# Antibody Fv variants against a CRM domain-containing protein

Target, a CRM domain-containing protein: MLTGKQRAFLRSIANGIKPITQIGKEGVTDAFLKQLGDALEAREIVKVTVLENSGLDVKDCANEVAQSLRAEFVQAIGSKFTIYRKSKDKPVISIPKK

Starting Fv, numbered sequentially along each chain: VH: QVQLQESGPGLVKPSETLSLTCTVSGFSSISYYLHWVRQAPGKGLEWLGVIFGESDTYYNTPFTSRLTISVDTSKNQFSLKLSSVTAADTAVYYCARQSSGGFDHWGQGTLVTVSS VL: EIVLTQSPDFQSVTPKEKVTITCRASQSVDDFLHWYQQKPDQSPKLLIKHASTLLSGIPSRFSGSGSGTDFTLTINSLEAEDAATYYCQQGFSRPRTFGQGTKLEIK

A model of the two together, with the target as the first chain:
Amino acid sequence: MLTGKQRAFLRSIANGIKPITQIGKEGVTDAFLKQLGDALEAREIVKVTVLENSGLDVKDCANEVAQSLRAEFVQAIGSKFTIYRKSKDKPVISIPKK
Amino acid sequence: QVQLQESGPGLVKPSETLSLTCTVSGFSSISYYLHWVRQAPGKGLEWLGVIFGESDTYYNTPFTSRLTISVDTSKNQFSLKLSSVTAADTAVYYCARQSSGGFDHWGQGTLVTVSS
Amino acid sequence: EIVLTQSPDFQSVTPKEKVTITCRASQSVDDFLHWYQQKPDQSPKLLIKHASTLLSGIPSRFSGSGSGTDFTLTINSLEAEDAATYYCQQGFSRPRTFGQGTKLEIK
């Protein structure tokens, strides 16, 4: 579980990245979760747009997707959310110590 | 007119499988996180598990070996199966939809009694 | 798993008085803390989502506050119809967990 300091650091990174994918009317699917999990392993931090036609609450969606992927919720702002998971093999983000 | 309704047998014999169905209307069963929660007579609420889509499931730790939650998209239903029941599984069983931060819609609940 | 401890377990209260129910989480749940009311023989009813957001149709005498580990449900002027059991629930992690409940009765 991230500390407040660690979460704040990840939010500063999140502000500078673009969404890599979006969730539309099909919602969250098994294929989407697999694709996003692969992206998390490669990038460690990813931003996703939740389209209005999905009918999903952005913050709830972010939290549930993070739990499904064993990732950390970083933030949800407007229609976008950001999650983080440390790469097993090739860490690229140096988060602050606890 | 978001609605959820539990159905199934109210009496189940020990060692058998408890099987319940939740029929949903006003929304698609694969578009929301759907939960099962139970409440033993006179006791608090106990979360059993969740399903999203057709296969994203998570079961509460005491139930991981006995519980199956599934969706029938053609009937807009999701189901609970709890194997090897005992008297301790006697409870009111609720299905619920997660939206907007919490479980915002619940079925009326169905009492299932486990007795010989 | 995240344990939610409510206080008090039971309270007998006089109408028109202020009631405060607390919920303490064993670890941070951010603001993913929800409050439910359950009357006898009824399904639980969501009152407050995300710690402080009152659902539509819920009387304004109900309010919620808190973040992290310490949360409060307040009923500012108790009505007889508020006699019920109240539960907090965390949606931050799996498994989802509920507090043990707080039963309010009218004196």

Every structure and binding outcome here is predicted, not measured.

1. With the starting Fv as the template, the first candidate carries light-chain S28M in CDR-L1, where Ser28 grazes target Met1. If this replacement goes ahead, the template is predicted to be matched as a binder, so it stays. The longer methionine also only grazes target Met1, apparently adding no useful packing.

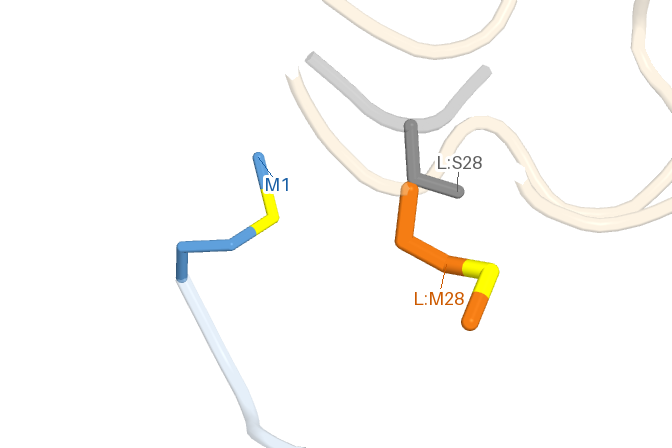
Light-chain S28M beside target Met1, with the old side chain gray, the new one orange and the target blue. In every panel, a dashed line is a polar contact in that particular model; a bond that most other predictions lack is treated as absent in the text.

2. Light-chain S28G removes the same serine side chain from beside target Met1. In this model, binding appears no better or worse, and the template is kept. Glycine makes no lasting contact, light-chain Gln27 leaves target Met1, and heavy-chain Tyr33 gains a hydrogen bond to the target's Glu64 backbone. With serine, methionine and glycine faring alike, this position seems to contribute little.

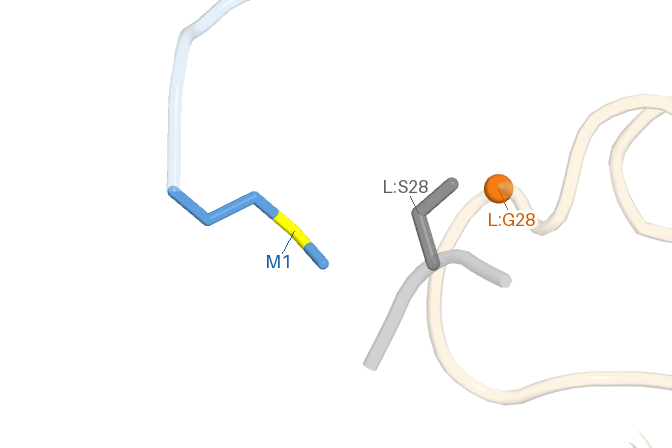
Light-chain S28G beside target Met1.

3. Heavy-chain S55K replaces a CDR-H2 serine that brushes target Asp30. Once it is made, the binder is expected to grip about as tightly as the template, which stands. Lysine finds no steady partner, so no salt bridge forms. Small changes elsewhere, including a hydrogen bond gained by heavy-chain Tyr33 and one lost by light-chain Arg94, may cancel out.

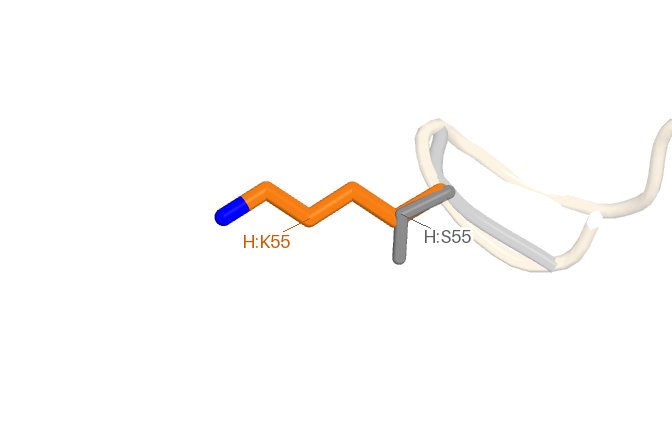
Heavy-chain S55K, with the old binder laid onto the new pose.

4. Heavy-chain G102A adds a methyl group to a CDR-H3 glycine that just reaches target Asp60. The candidate is predicted to match the template and is set aside. Alanine has no consistent target contact, and the light-chain Arg94 backbone loses its hydrogen bond to target Gln67. The methyl seems tolerated but unproductive.

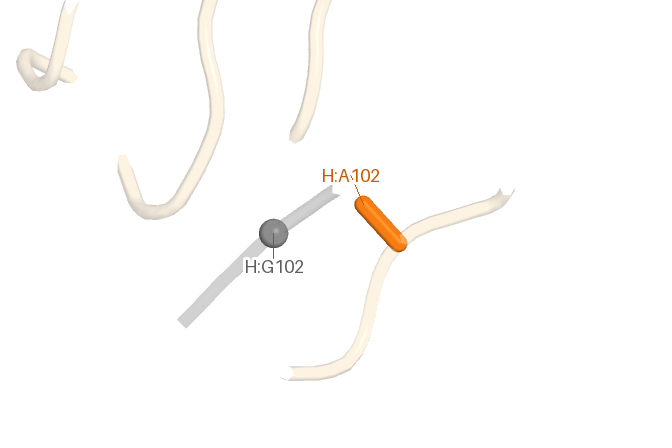
Heavy-chain G102A in close-up.

5. Heavy-chain S99Y puts an aromatic ring in CDR-H3, where Ser99 lightly touches target Asp60. Modelled binding appears neither better nor worse, so serine stays. Tyrosine only skims target Gly55, probably burying too little of its ring to matter.

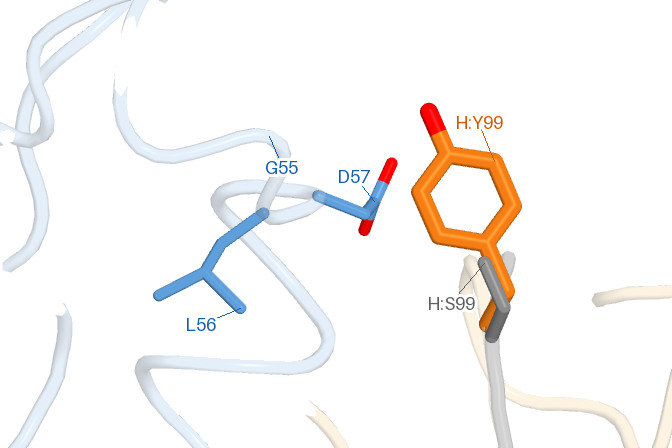
Heavy-chain S99Y with target Gly55, Leu56 and Asp57.

6. Light-chain H50Q changes a CDR-L2 histidine in marginal contact with target Asp57 and Asp60. With it, the binder is expected to grip more tightly, and this candidate becomes the template. Gln50 lightly touches both aspartates and target Lys59, while heavy-chain Tyr33 gains a hydrogen bond to the target's Glu64 backbone. A flexible amide may suit this charged patch, but the contacts explain little: the same Tyr33 bond appears in candidates 2 and 3 without benefit.

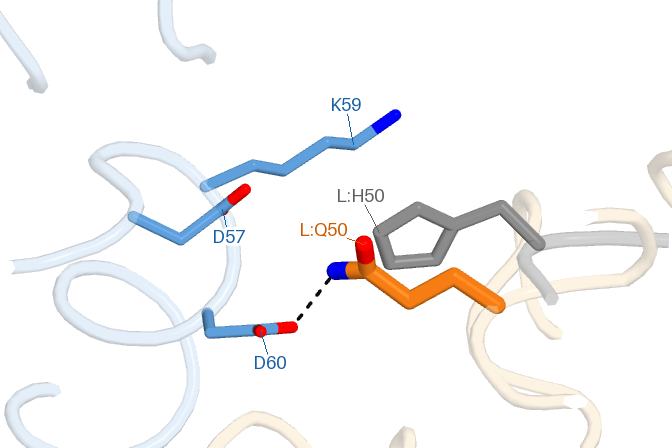
Light-chain H50Q with target Asp57, Lys59 and Asp60.

7. Light-chain F92H replaces a CDR-L3 phenylalanine that rests against target Met1. If it goes ahead, the template is predicted to be the better binder, so Phe92 remains. The candidate has no reliable docked position from which to read contacts. A smaller, more polar ring may support this part of the interface less well.

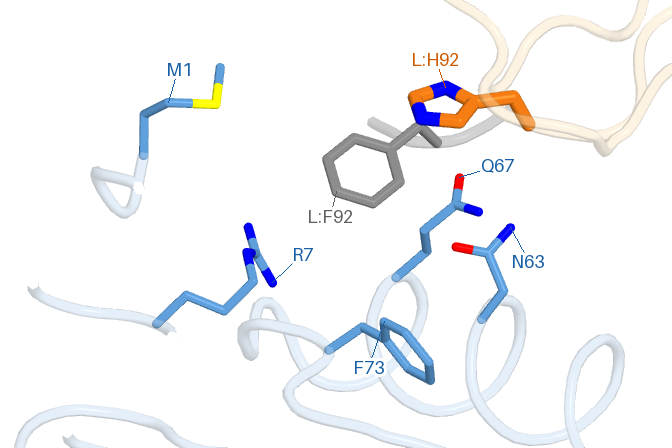
Light-chain F92H with target Met1, Arg7, Asn63, Gln67 and Phe73.

8. Heavy-chain Y33F removes the hydroxyl from a CDR-H1 tyrosine that lies against target Glu64 and hydrogen-bonds to its backbone and to target Ser68. In this model, the replacement appears to improve binding, and it is carried forward. Phe33 keeps the packing, gives up the hydrogen bonds, and the pose shifts. Heavy-chain Tyr32 now bonds to the target's Ser54 backbone and leans on target Leu56, while the heavy-chain Ser55 backbone bonds to target Asp30. Light-chain Gln27 and Phe32 leave target Met1 and Phe73, respectively. Losing the hydroxyl plausibly frees the heavy chain to settle more closely against the target.

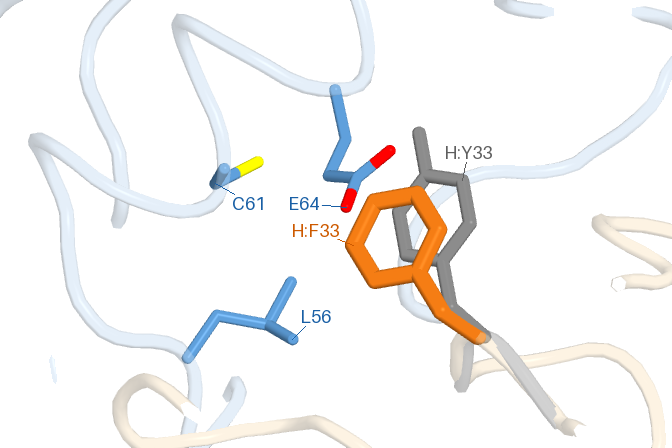
Heavy-chain Y33F with target Leu56, Cys61 and Glu64, the old binder laid onto the new pose.

9. Heavy-chain G102Y places a large ring at the CDR-H3 glycine bordering target Asp60. Once it is made, the binder is expected to grip far more loosely than the template, which is retained. No dependable pose emerges. Since alanine is tolerated in candidate 4, albeit on an earlier template, the likely problem is bulk that crowds the loop.

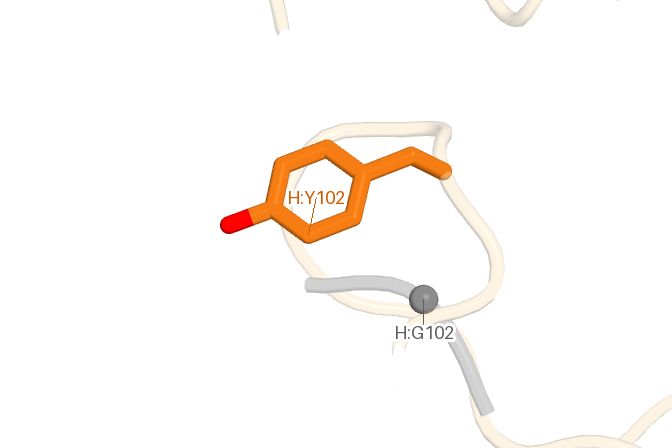
Heavy-chain G102Y in close-up.

10. Heavy-chain S31Y replaces a CDR-H1 serine that hydrogen-bonds to the target's Glu26 backbone. The template is predicted to be much the better binder and stays in place. The candidate's placement is too uncertain to assign contacts. Tyrosine holds its hydroxyl much farther out, so it probably cannot reproduce serine's close approach to this target loop.

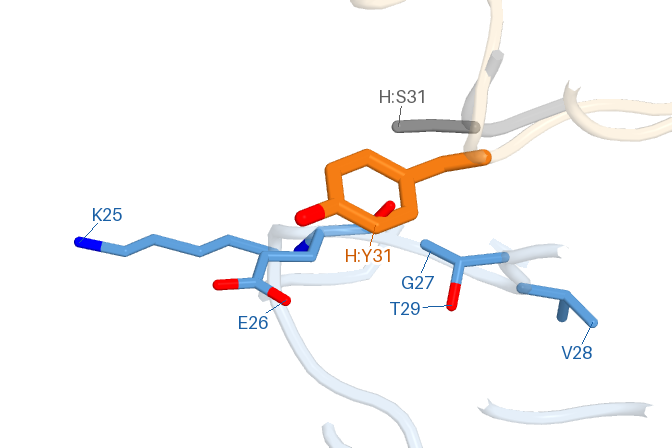
Heavy-chain S31Y laid onto the earlier design's pose, with target Lys25 through Thr29.

11. Heavy-chain F52L changes a CDR-H2 phenylalanine packed against target Val28, Leu33 and Ser68. In this model, binding appears better, and the candidate becomes the template. Leucine touches those residues only lightly, along with target Asp30 and Glu64. These lighter contacts do not explain the gain, though a smaller hydrophobic side chain may let its neighbors seat more comfortably.

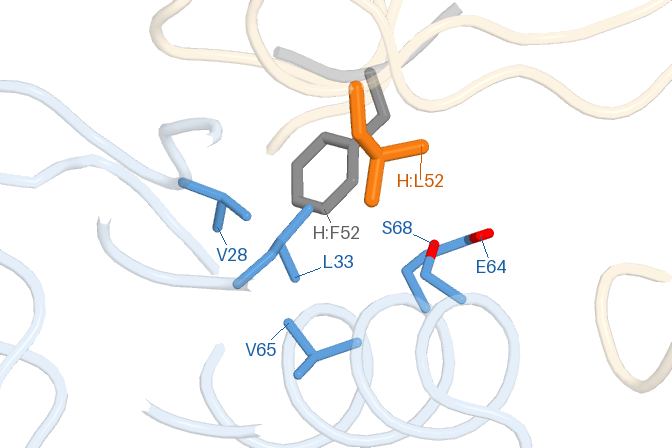
Heavy-chain F52L with target Val28, Leu33, Glu64, Val65 and Ser68.

12. Heavy-chain E54K reverses a charge in CDR-H2. Glu54 sits against target Asp30 despite their like charges, and each hydrogen-bonds to the other's backbone. With the replacement, the binder is expected to grip more loosely, so the template holds. Lys54 keeps only the bond from its own backbone and forms no salt bridge. Heavy-chain Leu52 gains packing, but heavy-chain Phe33 loses its packing with target Val28 and Cys61, and the heavy-chain Ser55 backbone releases target Asp30. Glutamate's fit seems to outweigh the charge repulsion.

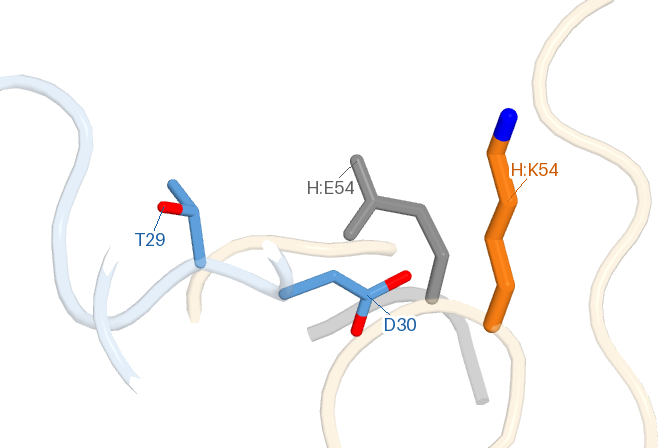
Heavy-chain E54K with target Thr29 and Asp30.

13. This candidate combines heavy-chain I30T and D56N. Ile30 in CDR-H1 grazes target Glu26 and Val28, while Asp56 in CDR-H2 lies against target Leu33 and hydrogen-bonds to target Ser68. If both go ahead, the template is predicted to be outperformed, so both are adopted. Thr30 additionally brushes target Gly27, and Asn56 keeps the aspartate's contacts. Elsewhere in the heavy chain, Ser31 bonds to the target's Lys25 backbone, Tyr32 meets target Gly55, and the Gly101 backbone bonds to target Asp60. Shedding a negative charge near an acidic surface may help, as may a smaller, polar residue beside the target loop, but neither replacement can be credited alone.

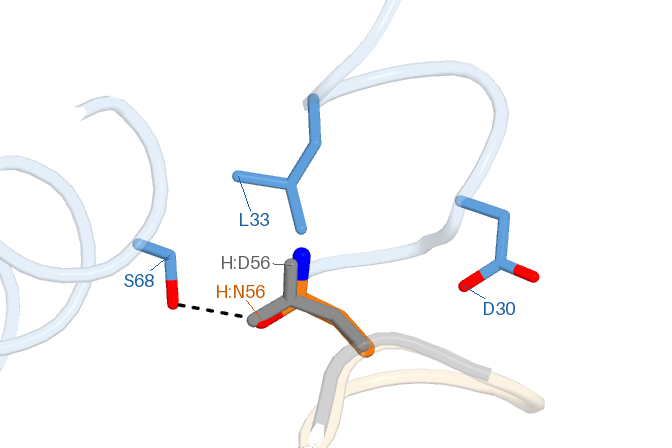
Heavy-chain D56N with target Asp30, Leu33 and Ser68.

14. Heavy-chain L52K introduces a charge where Leu52 now rests against target Glu64. In this model, binding appears far worse, and leucine is kept. Lysine hydrogen-bonds to the target's Val28 backbone without pairing with target Glu64, and heavy-chain Ser31 and Tyr32 lose contacts with target Lys25, Ser54 and Gly55. A charge is probably costly to bury in this partly hydrophobic spot and may displace CDR-H1.

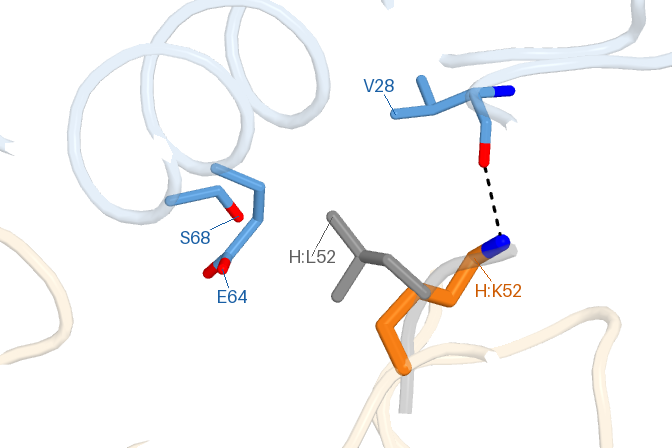
Heavy-chain L52K with target Val28, Glu64 and Ser68.

15. Heavy-chain Q98T shortens a CDR-H3 glutamine that both packs against and hydrogen-bonds to target Asp60 and Glu64. Once it is made, the binder is expected to grip more loosely, leaving the template unchanged. Threonine retains only the bond to target Asp60. Light-chain Phe92 regains packing with target Met1, but heavy-chain Ser31 and Tyr32 lose the same contacts as in candidate 14. Threonine seems too short to span both acids, which lie a helical turn apart.

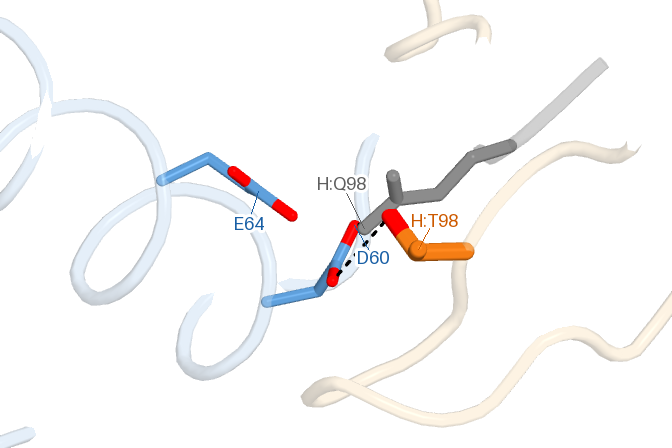
Heavy-chain Q98T with target Asp60 and Glu64.

Candidate 13 is the best of the series and is predicted to bind far better than the starting Fv. It carries light-chain H50Q and heavy-chain I30T, Y33F, F52L and D56N.

Its sequence: VH: QVQLQESGPGLVKPSETLSLTCTVSGFSSTSYFLHWVRQAPGKGLEWLGVILGESNTYYNTPFTSRLTISVDTSKNQFSLKLSSVTAADTAVYYCARQSSGGFDHWGQGTLVTVSS VL: EIVLTQSPDFQSVTPKEKVTITCRASQSVDDFLHWYQQKPDQSPKLLIKQASTLLSGIPSRFSGSGSGTDFTLTINSLEAEDAATYYCQQGFSRPRTFGQGTKLEIK

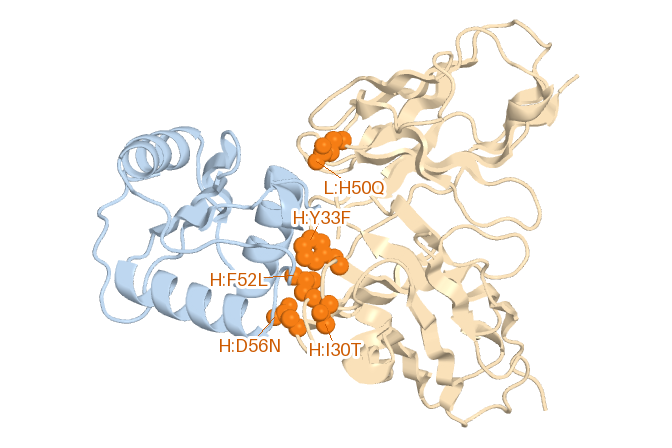
The final complex, with the target pale blue, the binder pale orange and side chains that differ from the start as orange spheres.

The predictions favor a binder that meets the target helix from Lys59 to Ser68 with complementary charges and hydrogen bonds. Heavy-chain position 98 appears to need glutamine's reach to engage target Asp60 and Glu64. Light-chain Arg94 and Arg96 pair with target Glu64, and light-chain Asp30 and Asp31 with target Lys59, although no candidate varies these positions. The light chain also fares better with glutamine at 50 and phenylalanine at 92 than with histidine at either.

Around target Val28 and Leu56, the predictions favor close-fitting heavy-chain loops: a small hydrogen-bonding serine at 31, a ring without a hydroxyl at 33, and a medium-sized hydrophobic side chain at 52. Heavy-chain Glu54 is preferred to lysine, and heavy-chain Thr30 and Asn56 are favored as a pair. The changes to avoid in the heavy chain, by these predictions, are bulky rings at 31 or 102, a short side chain at 98, and lysine at 52 or 54, where a nearby target acid is not enough to produce a salt bridge.